# A minibinder against putative peroxiredoxin bcp

The target, putative peroxiredoxin bcp: MESAPAFCLKNQDEAEICLRDLKGAWIILYFYPKDSTPGCTQEACDFTESLPRFETLQAIVLGVSPDSPRSHQNFIAKSDLKITLLSDPTKEVAKAFGAWGEKKLYGKVSEGIIRSTFIIDPQGRIAHAWRRVKVAGHAKEVLETLEKLQKS

The starting binder, 69 residues long: DEVEEVAREVENQAQFITILIKFGLFGSKENLRVLFRDLRETREDLKVVKKNGSAEAHKLKAKRKAARQ

The predicted pose of the binder on its target:
Amino acid sequence: MESAPAFCLKNQDEAEICLRDLKGAWIILYFYPKDSTPGCTQEACDFTESLPRFETLQAIVLGVSPDSPRSHQNFIAKSDLKITLLSDPTKEVAKAFGAWGEKKLYGKVSEGIIRSTFIIDPQGRIAHAWRRVKVAGHAKEVLETLEKLQKS
Amino acid sequence: DEVEEVAREVENQAQFITILIKFGLFGSKENLRVLFRDLRETREDLKVVKKNGSAEAHKLKAKRKAARQ
């Protein structure tokens, strides 16, 4: 297993969260393109709904987007989210995780955030990764995968 | 042995709850209150297991397994 890239990012309250300080816990780290859009809202709501189950398994759920902490506060309030959102305005953390790449939109090729999810184990290693995530059923699949990883 | 295994699992749970509280990973004041209660109960469970040995360790292991289901 590969060590996860190190990072420190501001949460929605502008408090710094560093990956190194969370060692000992499992981490569900997911990258999404933009606050308050339909797919990103459904994804965040799905993770919020499953958060008690993740916490029973000693896992923290962190969402990462380029949006500001203020945007994250508004997103949390409007959608009644319970997960923590981290601001990556330079997109350097997304790039370090490989959650960045080519997108085709209206026939144009550009680069941007690729919806991705990582399970990081208590030692800071990437235990599982999903790239180009389809939102439907995803949070449940992540929960099931985490259960399997903890049983082995 | 079972006492050491259960004690370690309970210590890990206390550490996890402490991380949630310390780094603001609780989402609401209501959930923060729940986390403080859970931390207190987890620490008490650890004290009981260490003091009372294998019968309490077995009971707590079953309780924790049921909670994960």

The site centres on the target's nonpolar I17, L22, A25 and I60, bordered by D21, E55, Q58 and T84. The binder meets it mainly with its first helix and the following loop. All structures and outcomes here are computed predictions, and none comes from an experiment.

Each step makes one or more swaps in the parent, the best design up to that point, and is compared with it.

## The first helix and its loop

Q: Step 1 is L20->D. The binder's L20, in the first helix, rests against target I60. How does aspartate fare?

A: The variant ranks far lower, with no reliable bound pose. Aspartate probably pays to shed water beside a nonpolar side chain, and target E55 may repel it.

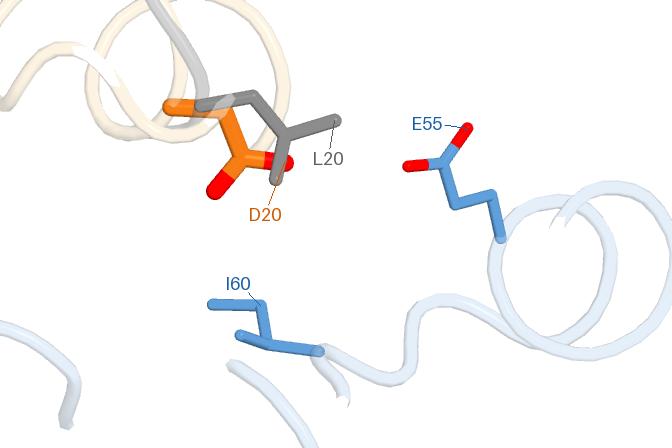
L20->D overlaid on the parent's pose near target E55 and I60, with the old side chain gray, the new one orange and target residues blue. Here and below, any dashes link polar atoms that lie close in one sampled model; a bond that most other predictions lack is treated as absent in the text.

Q: The binder's F16, a turn earlier, lies against target A25, E55, Q58, A59 and I60. What follows from F16->L in step 2?

A: The modelled interface deteriorates sharply, and the binder's placement becomes uncertain. Leucine is still hydrophobic, so the position seems to need the ring's size or flat shape as well.

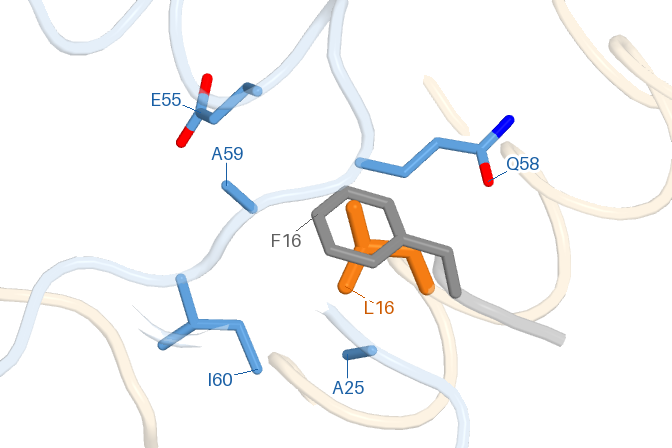
F16->L with target A25, E55, Q58, A59 and I60.

Q: Step 3 makes I19->V, where the first helix meets target L22. What does removing one carbon do?

A: It puts the design far behind in the prediction, without a dependable pose. Valine may be too short to pack well on target L22.

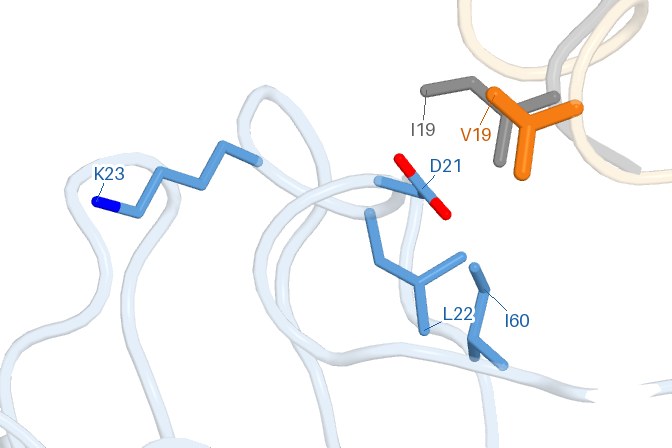
I19->V with target D21, L22, K23 and I60.

Q: Step 4 combines N12->Q, L25->A and Q69->Y. The binder's loop residue L25 sits on target I60 and T84, while N12 grazes target Q58 and the terminal Q69 grazes target R53. What happens?

A: The design ranks much lower, and no clear pose emerges. Lost leucine packing is a plausible cause, though the swaps cannot be separated.

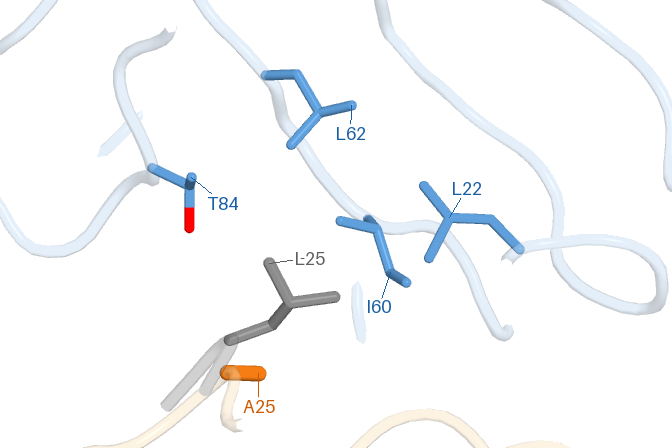
L25->A with target L22, I60, L62 and T84.

Q: Step 5 applies I19->L, L20->F and L25->E. The old residues touch target L22, I60, and I60 with T84, respectively. How does the trio compare?

A: It comes out far behind in the prediction, with no convincing placement. Glutamate brings charge to a nonpolar patch and phenylalanine may crowd it, but any of the swaps could be responsible.

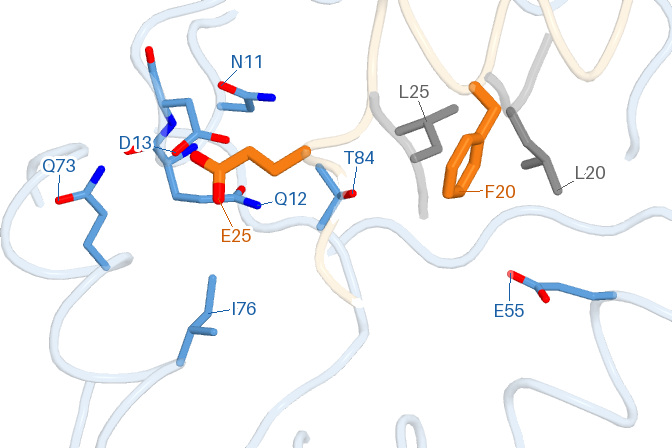
L25->E and L20->F overlaid on the parent's pose, with target residues including Q12, D13, E55 and T84.

Q: The binder's G24, in the loop, makes no lasting target contact. What comes of G24->Y in step 6?

A: The modelled interface deteriorates greatly and the pose is unresolved. Contacts do not explain this. Glycine allows backbone angles that other residues resist, and the turn out of the helix may need them.

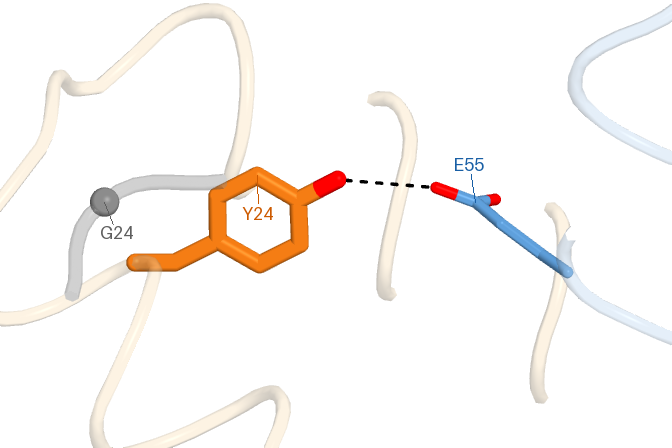
G24->Y with target E55.

Q: Step 7 joins F16->K with R64->T and Q69->R. The binder's F16 spans the patch around target A25 and I60; near the binder's far end, R64 and Q69 only brush target Q58 and R53, respectively. Where does this rank?

A: Far lower, again lacking a trustworthy pose. Trading the ring for a flexible, charged chain is the likeliest cause given step 2, although the other swaps may contribute.

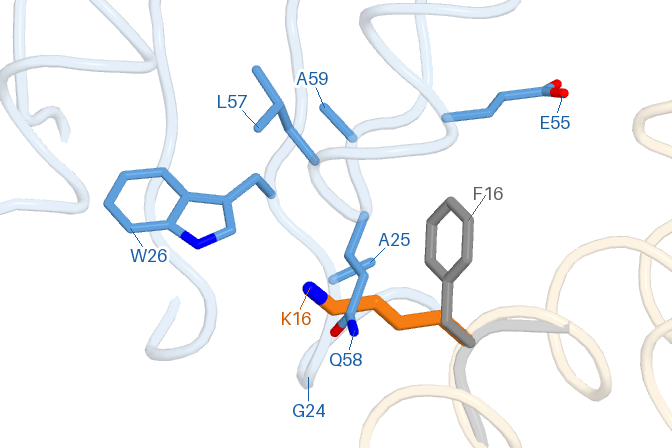
F16->K overlaid on the parent's pose, with target residues including A25, E55, Q58 and A59.

Q: Step 8 makes L25->F alone, in the loop over target I60 and T84. What is the result?

A: The modelled interface improves, and this becomes the parent. The ring keeps both contacts and reaches target I17, L22 and L62, apparently filling more of the nonpolar surface. Elsewhere, binder E9 hydrogen-bonds to target Q58, the backbone of binder G27 bonds to target E55, and binder N31 settles on target P52. Binder L20 leaves target I60.

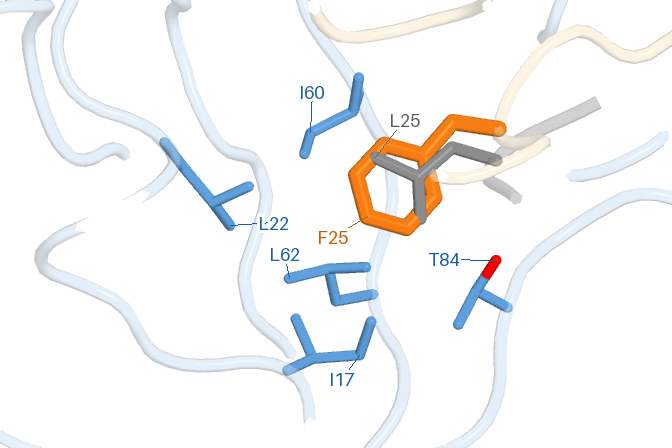
L25->F with target I17, L22, I60, L62 and T84.

## The nonpolar patch and its polar rim

Q: Step 9 makes Q15->N, I19->F and F25->L. In the first helix, Q15 hydrogen-bonds to the backbone of target K23 and I19 touches target L22; F25 covers the patch from target I17 to T84. How does this set do?

A: It falls far behind in the prediction, and the pose shifts. Binder N15 has no steady contact, F19 touches target L22 and I60, and L25 meets target I17 and I60. Binder F16 loses target A25, F23 loses target I17, and E9 loses its bond, despite new contacts elsewhere. The bulkier residue at 19 may push the helix out of place.

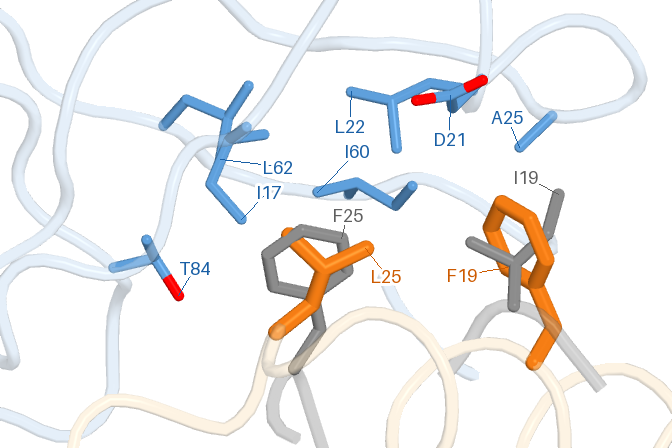
F25->L and I19->F with target residues including I17, L22, I60 and T84.

Q: Step 10 changes the first helix with E9->D, I19->K and F23->Y. Binder E9 bonds to target Q58, I19 lies on target L22, and F23 on target I17, D21 and L22. What is the outcome?

A: The variant ranks lower. The shorter D9 scarcely reaches target Q58, and Y23 loses target I17. K19 stays on target L22 and bonds to the backbone of target K23, replacing binder Q15 there. Binder L20 regains target I60, but the G27 and N31 contacts disappear. The losses seem to outweigh the gains, with no single swap isolated.

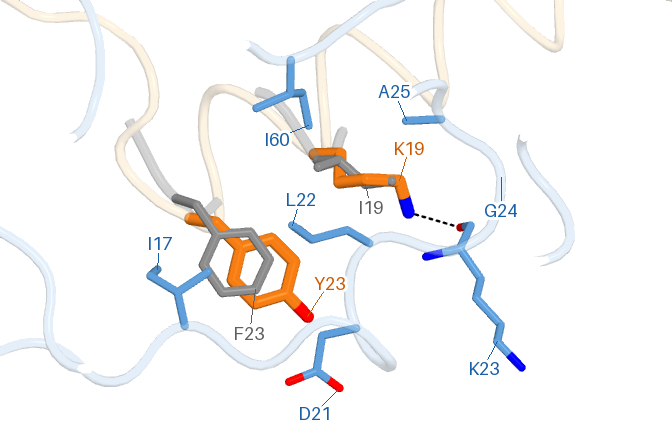
I19->K and F23->Y with target residues including I17, D21, L22 and K23.

Q: Step 11 brings N12->W, Q15->S and F26->K. Binder N12 and the loop's F26 skim target Q58 and E55, respectively, and Q15 bonds to the backbone of target K23. What do these rim swaps do?

A: The modelled interface deteriorates severely, leaving no credible pose. Tryptophan might crowd the rim, or F26 might support the loop; the cause is unsettled.

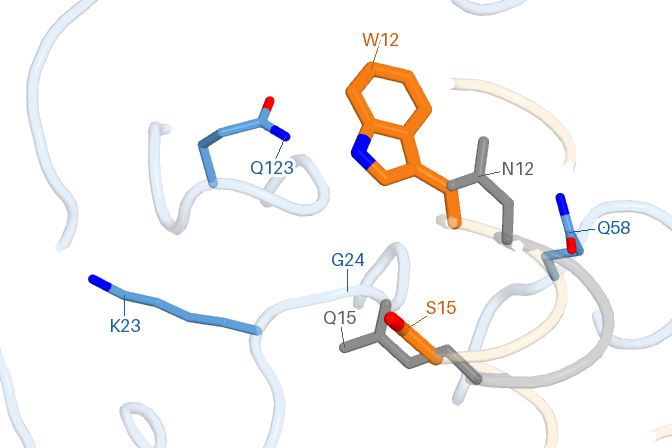
N12->W and Q15->S with target K23, G24, Q58 and Q123.

Q: Step 12 is Q15->D, T18->I and I19->K. Binder Q15 holds its bond to target K23, neighbouring T18 has no regular partner, and I19 meets target L22. How does it compare?

A: It comes out behind in the prediction. Binder D15 and I18 make no steady contact, while K19 and L20 behave as in step 10. The E9, G27 and N31 contacts are lost. Both lysine variants rank lower, hinting that its hydrogen bond is a poor trade for isoleucine's shape, though neither tests it alone.

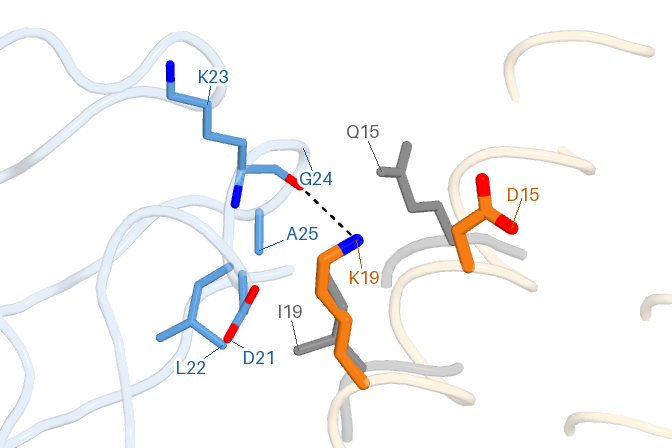
I19->K and Q15->D with target D21, L22, K23, G24 and A25.

Q: Step 13 puts F16->H into the patch formed by target A25, E55, Q58, A59 and I60. How does a different ring fare?

A: It ranks far lower, with no well-defined pose. Histidine is flat but smaller and more polar. Together with leucine's result, this suggests a need for both size and hydrophobicity.

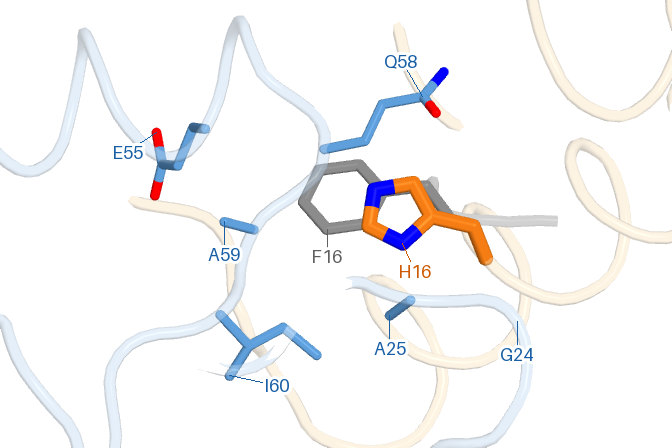
F16->H with target G24, A25, E55, Q58, A59 and I60.

## The second helix and the edges of the site

Q: Step 14 combines Q15->N, F25->L and R43->I. Binder Q15 bonds to target K23, F25 covers target I17, L22, I60, L62 and T84, and R43, in the second helix, has no steady target contact. What happens?

A: The design comes out ahead in the prediction and is the new parent. Binder N15 only brushes target K23 and G24, L25 draws back to target I60 and T84, and I43 has no steady partner. Binder L20 returns to target I60, but the contacts offer little explanation for the gain.

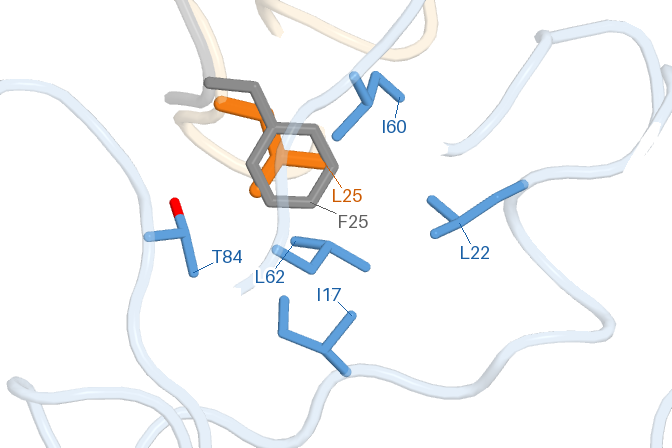
F25->L with target I17, L22, I60, L62 and T84.

Q: Step 15 makes only I43->R, at that second-helix position away from the target. What changes?

A: The modelled interface deteriorates sharply. Arginine makes no steady contact either, yet binder E9, G27 and N31 lose their partners. This isolates position 43 as important. Its effect is presumably indirect, with isoleucine perhaps steadying the packing of the binder's own helices.

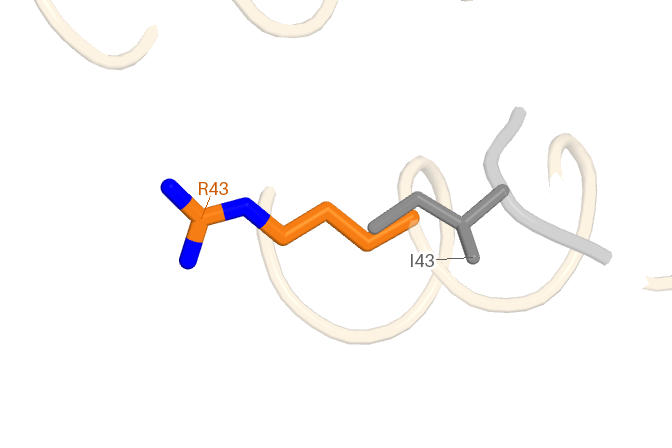
I43->R, with the old binder overlaid on the new pose and no target residue close enough to draw.

Q: In step 16, N15->Q lengthens the binder side chain that brushes target K23 and G24. Where does it rank?

A: About level, so the parent stays. Glutamine makes the same light contacts. This variant is simply the starting binder plus R43->I, which points to that swap as the source of the overall gain.

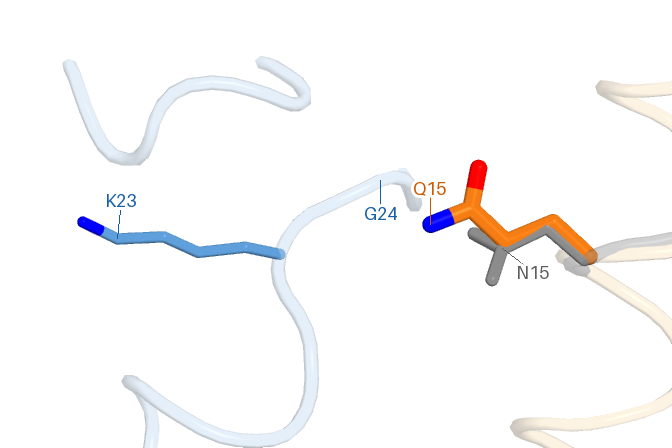
N15->Q with target K23 and G24.

Q: Step 17 makes N15->D beside target K23 and G24, plus A67->K and R68->K in the third helix, where neither old residue has a steady contact. What is the effect?

A: The prediction is essentially unchanged, and the parent is kept. None of the new residues holds a contact, so they probably face solvent, where charge is easily accommodated.

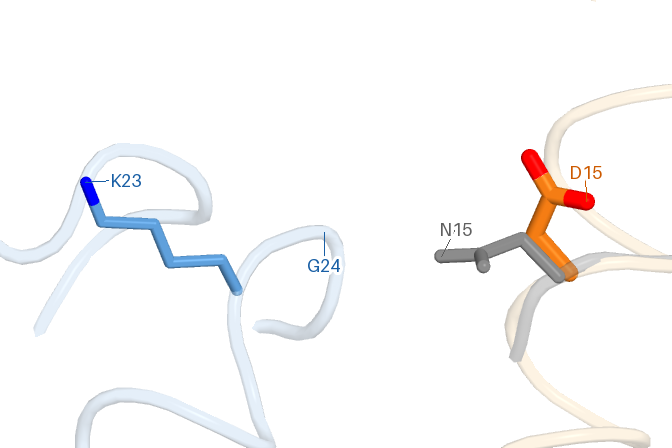
N15->D with target K23 and G24.

Q: Step 18 combines Q13->N, I19->L and D38->V. In the first helix, Q13 grazes target Q58 and I19 rests on target L22; in the second, D38 grazes target T56. How does it do?

A: The variant ranks lower. Binder N13 gains a hydrogen bond to target Q58 as E9 loses its own, L19 still meets target L22, and V38 has no steady contact. The exchanged bond or leucine's different branching could be the cost, but neither is tested separately.

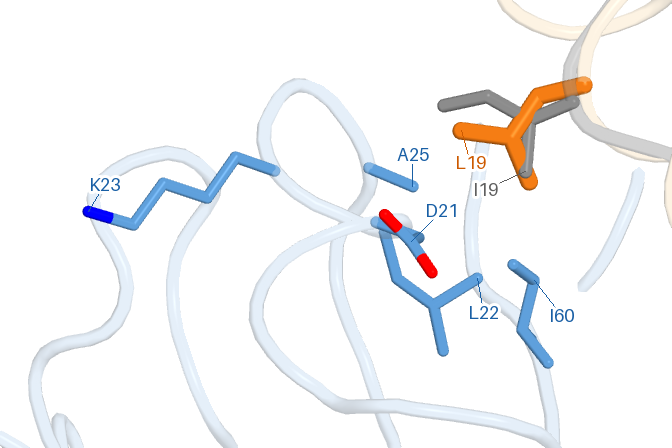
I19->L with target D21, L22, K23, A25 and I60.

Q: Step 19 makes N12->H, F16->Q and G24->Q. Binder N12 brushes target Q58, F16 fills the patch around target A25 and I60, and G24 brushes target T84. What results?

A: It lands far behind in the prediction, with no secure pose. Replacing either F16 or G24 alone was very costly earlier, so both are plausible causes.

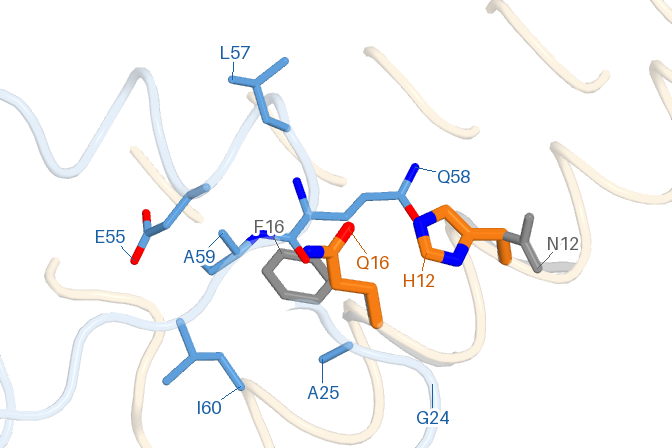
F16->Q and N12->H overlaid on the parent's pose, with target residues including A25, E55, Q58 and I60.

## The whole interface

The best design comes from step 14: DEVEEVAREVENQANFITILIKFGLFGSKENLRVLFRDLRETIEDLKVVKKNGSAEAHKLKAKRKAARQ

It differs from the start by Q15->N and R43->I, ranks far higher, and has a confidently predicted interface.

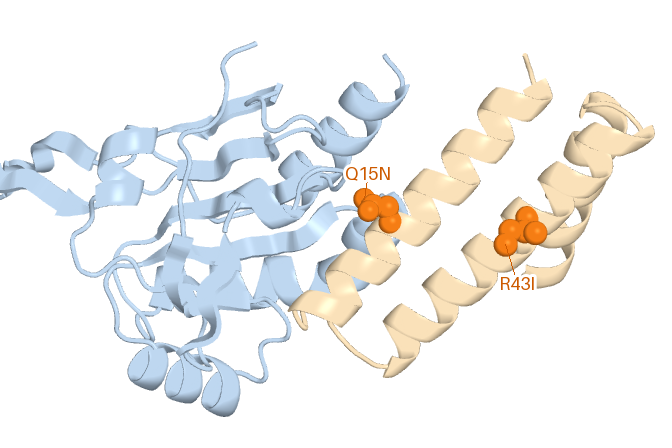
The final complex, with the target pale blue, the binder pale orange and side chains that differ from the start as orange spheres.

The predictions favor a closely fitted nonpolar face. Binder F16 covers the patch around target A25 and I60, and every variant replacing it ranks far lower. I19 meets target L22, L20 meets target I60, and F23 lies across target I17, D21 and L22. Position 25 suits a large hydrophobic residue: phenylalanine outranks leucine when R43 is present, but is untested with I43.

Around this face, the higher-ranking models have binder E9 bonded to target Q58, the G27 backbone bonded to target E55, and N31 against target P52. In the final model, binder N31 also bonds to target E55, and L35 rests against it. Behind the interface, the predictions favor isoleucine over arginine at binder position 43, while position 15 accepts asparagine, glutamine or aspartate.

They disfavor charge at binder position 20, smaller or polar residues at 16, shortening I19, and replacing the loop's G24. On evidence from combined swaps only, they also count against lysine or phenylalanine at 19 and alanine or glutamate at 25.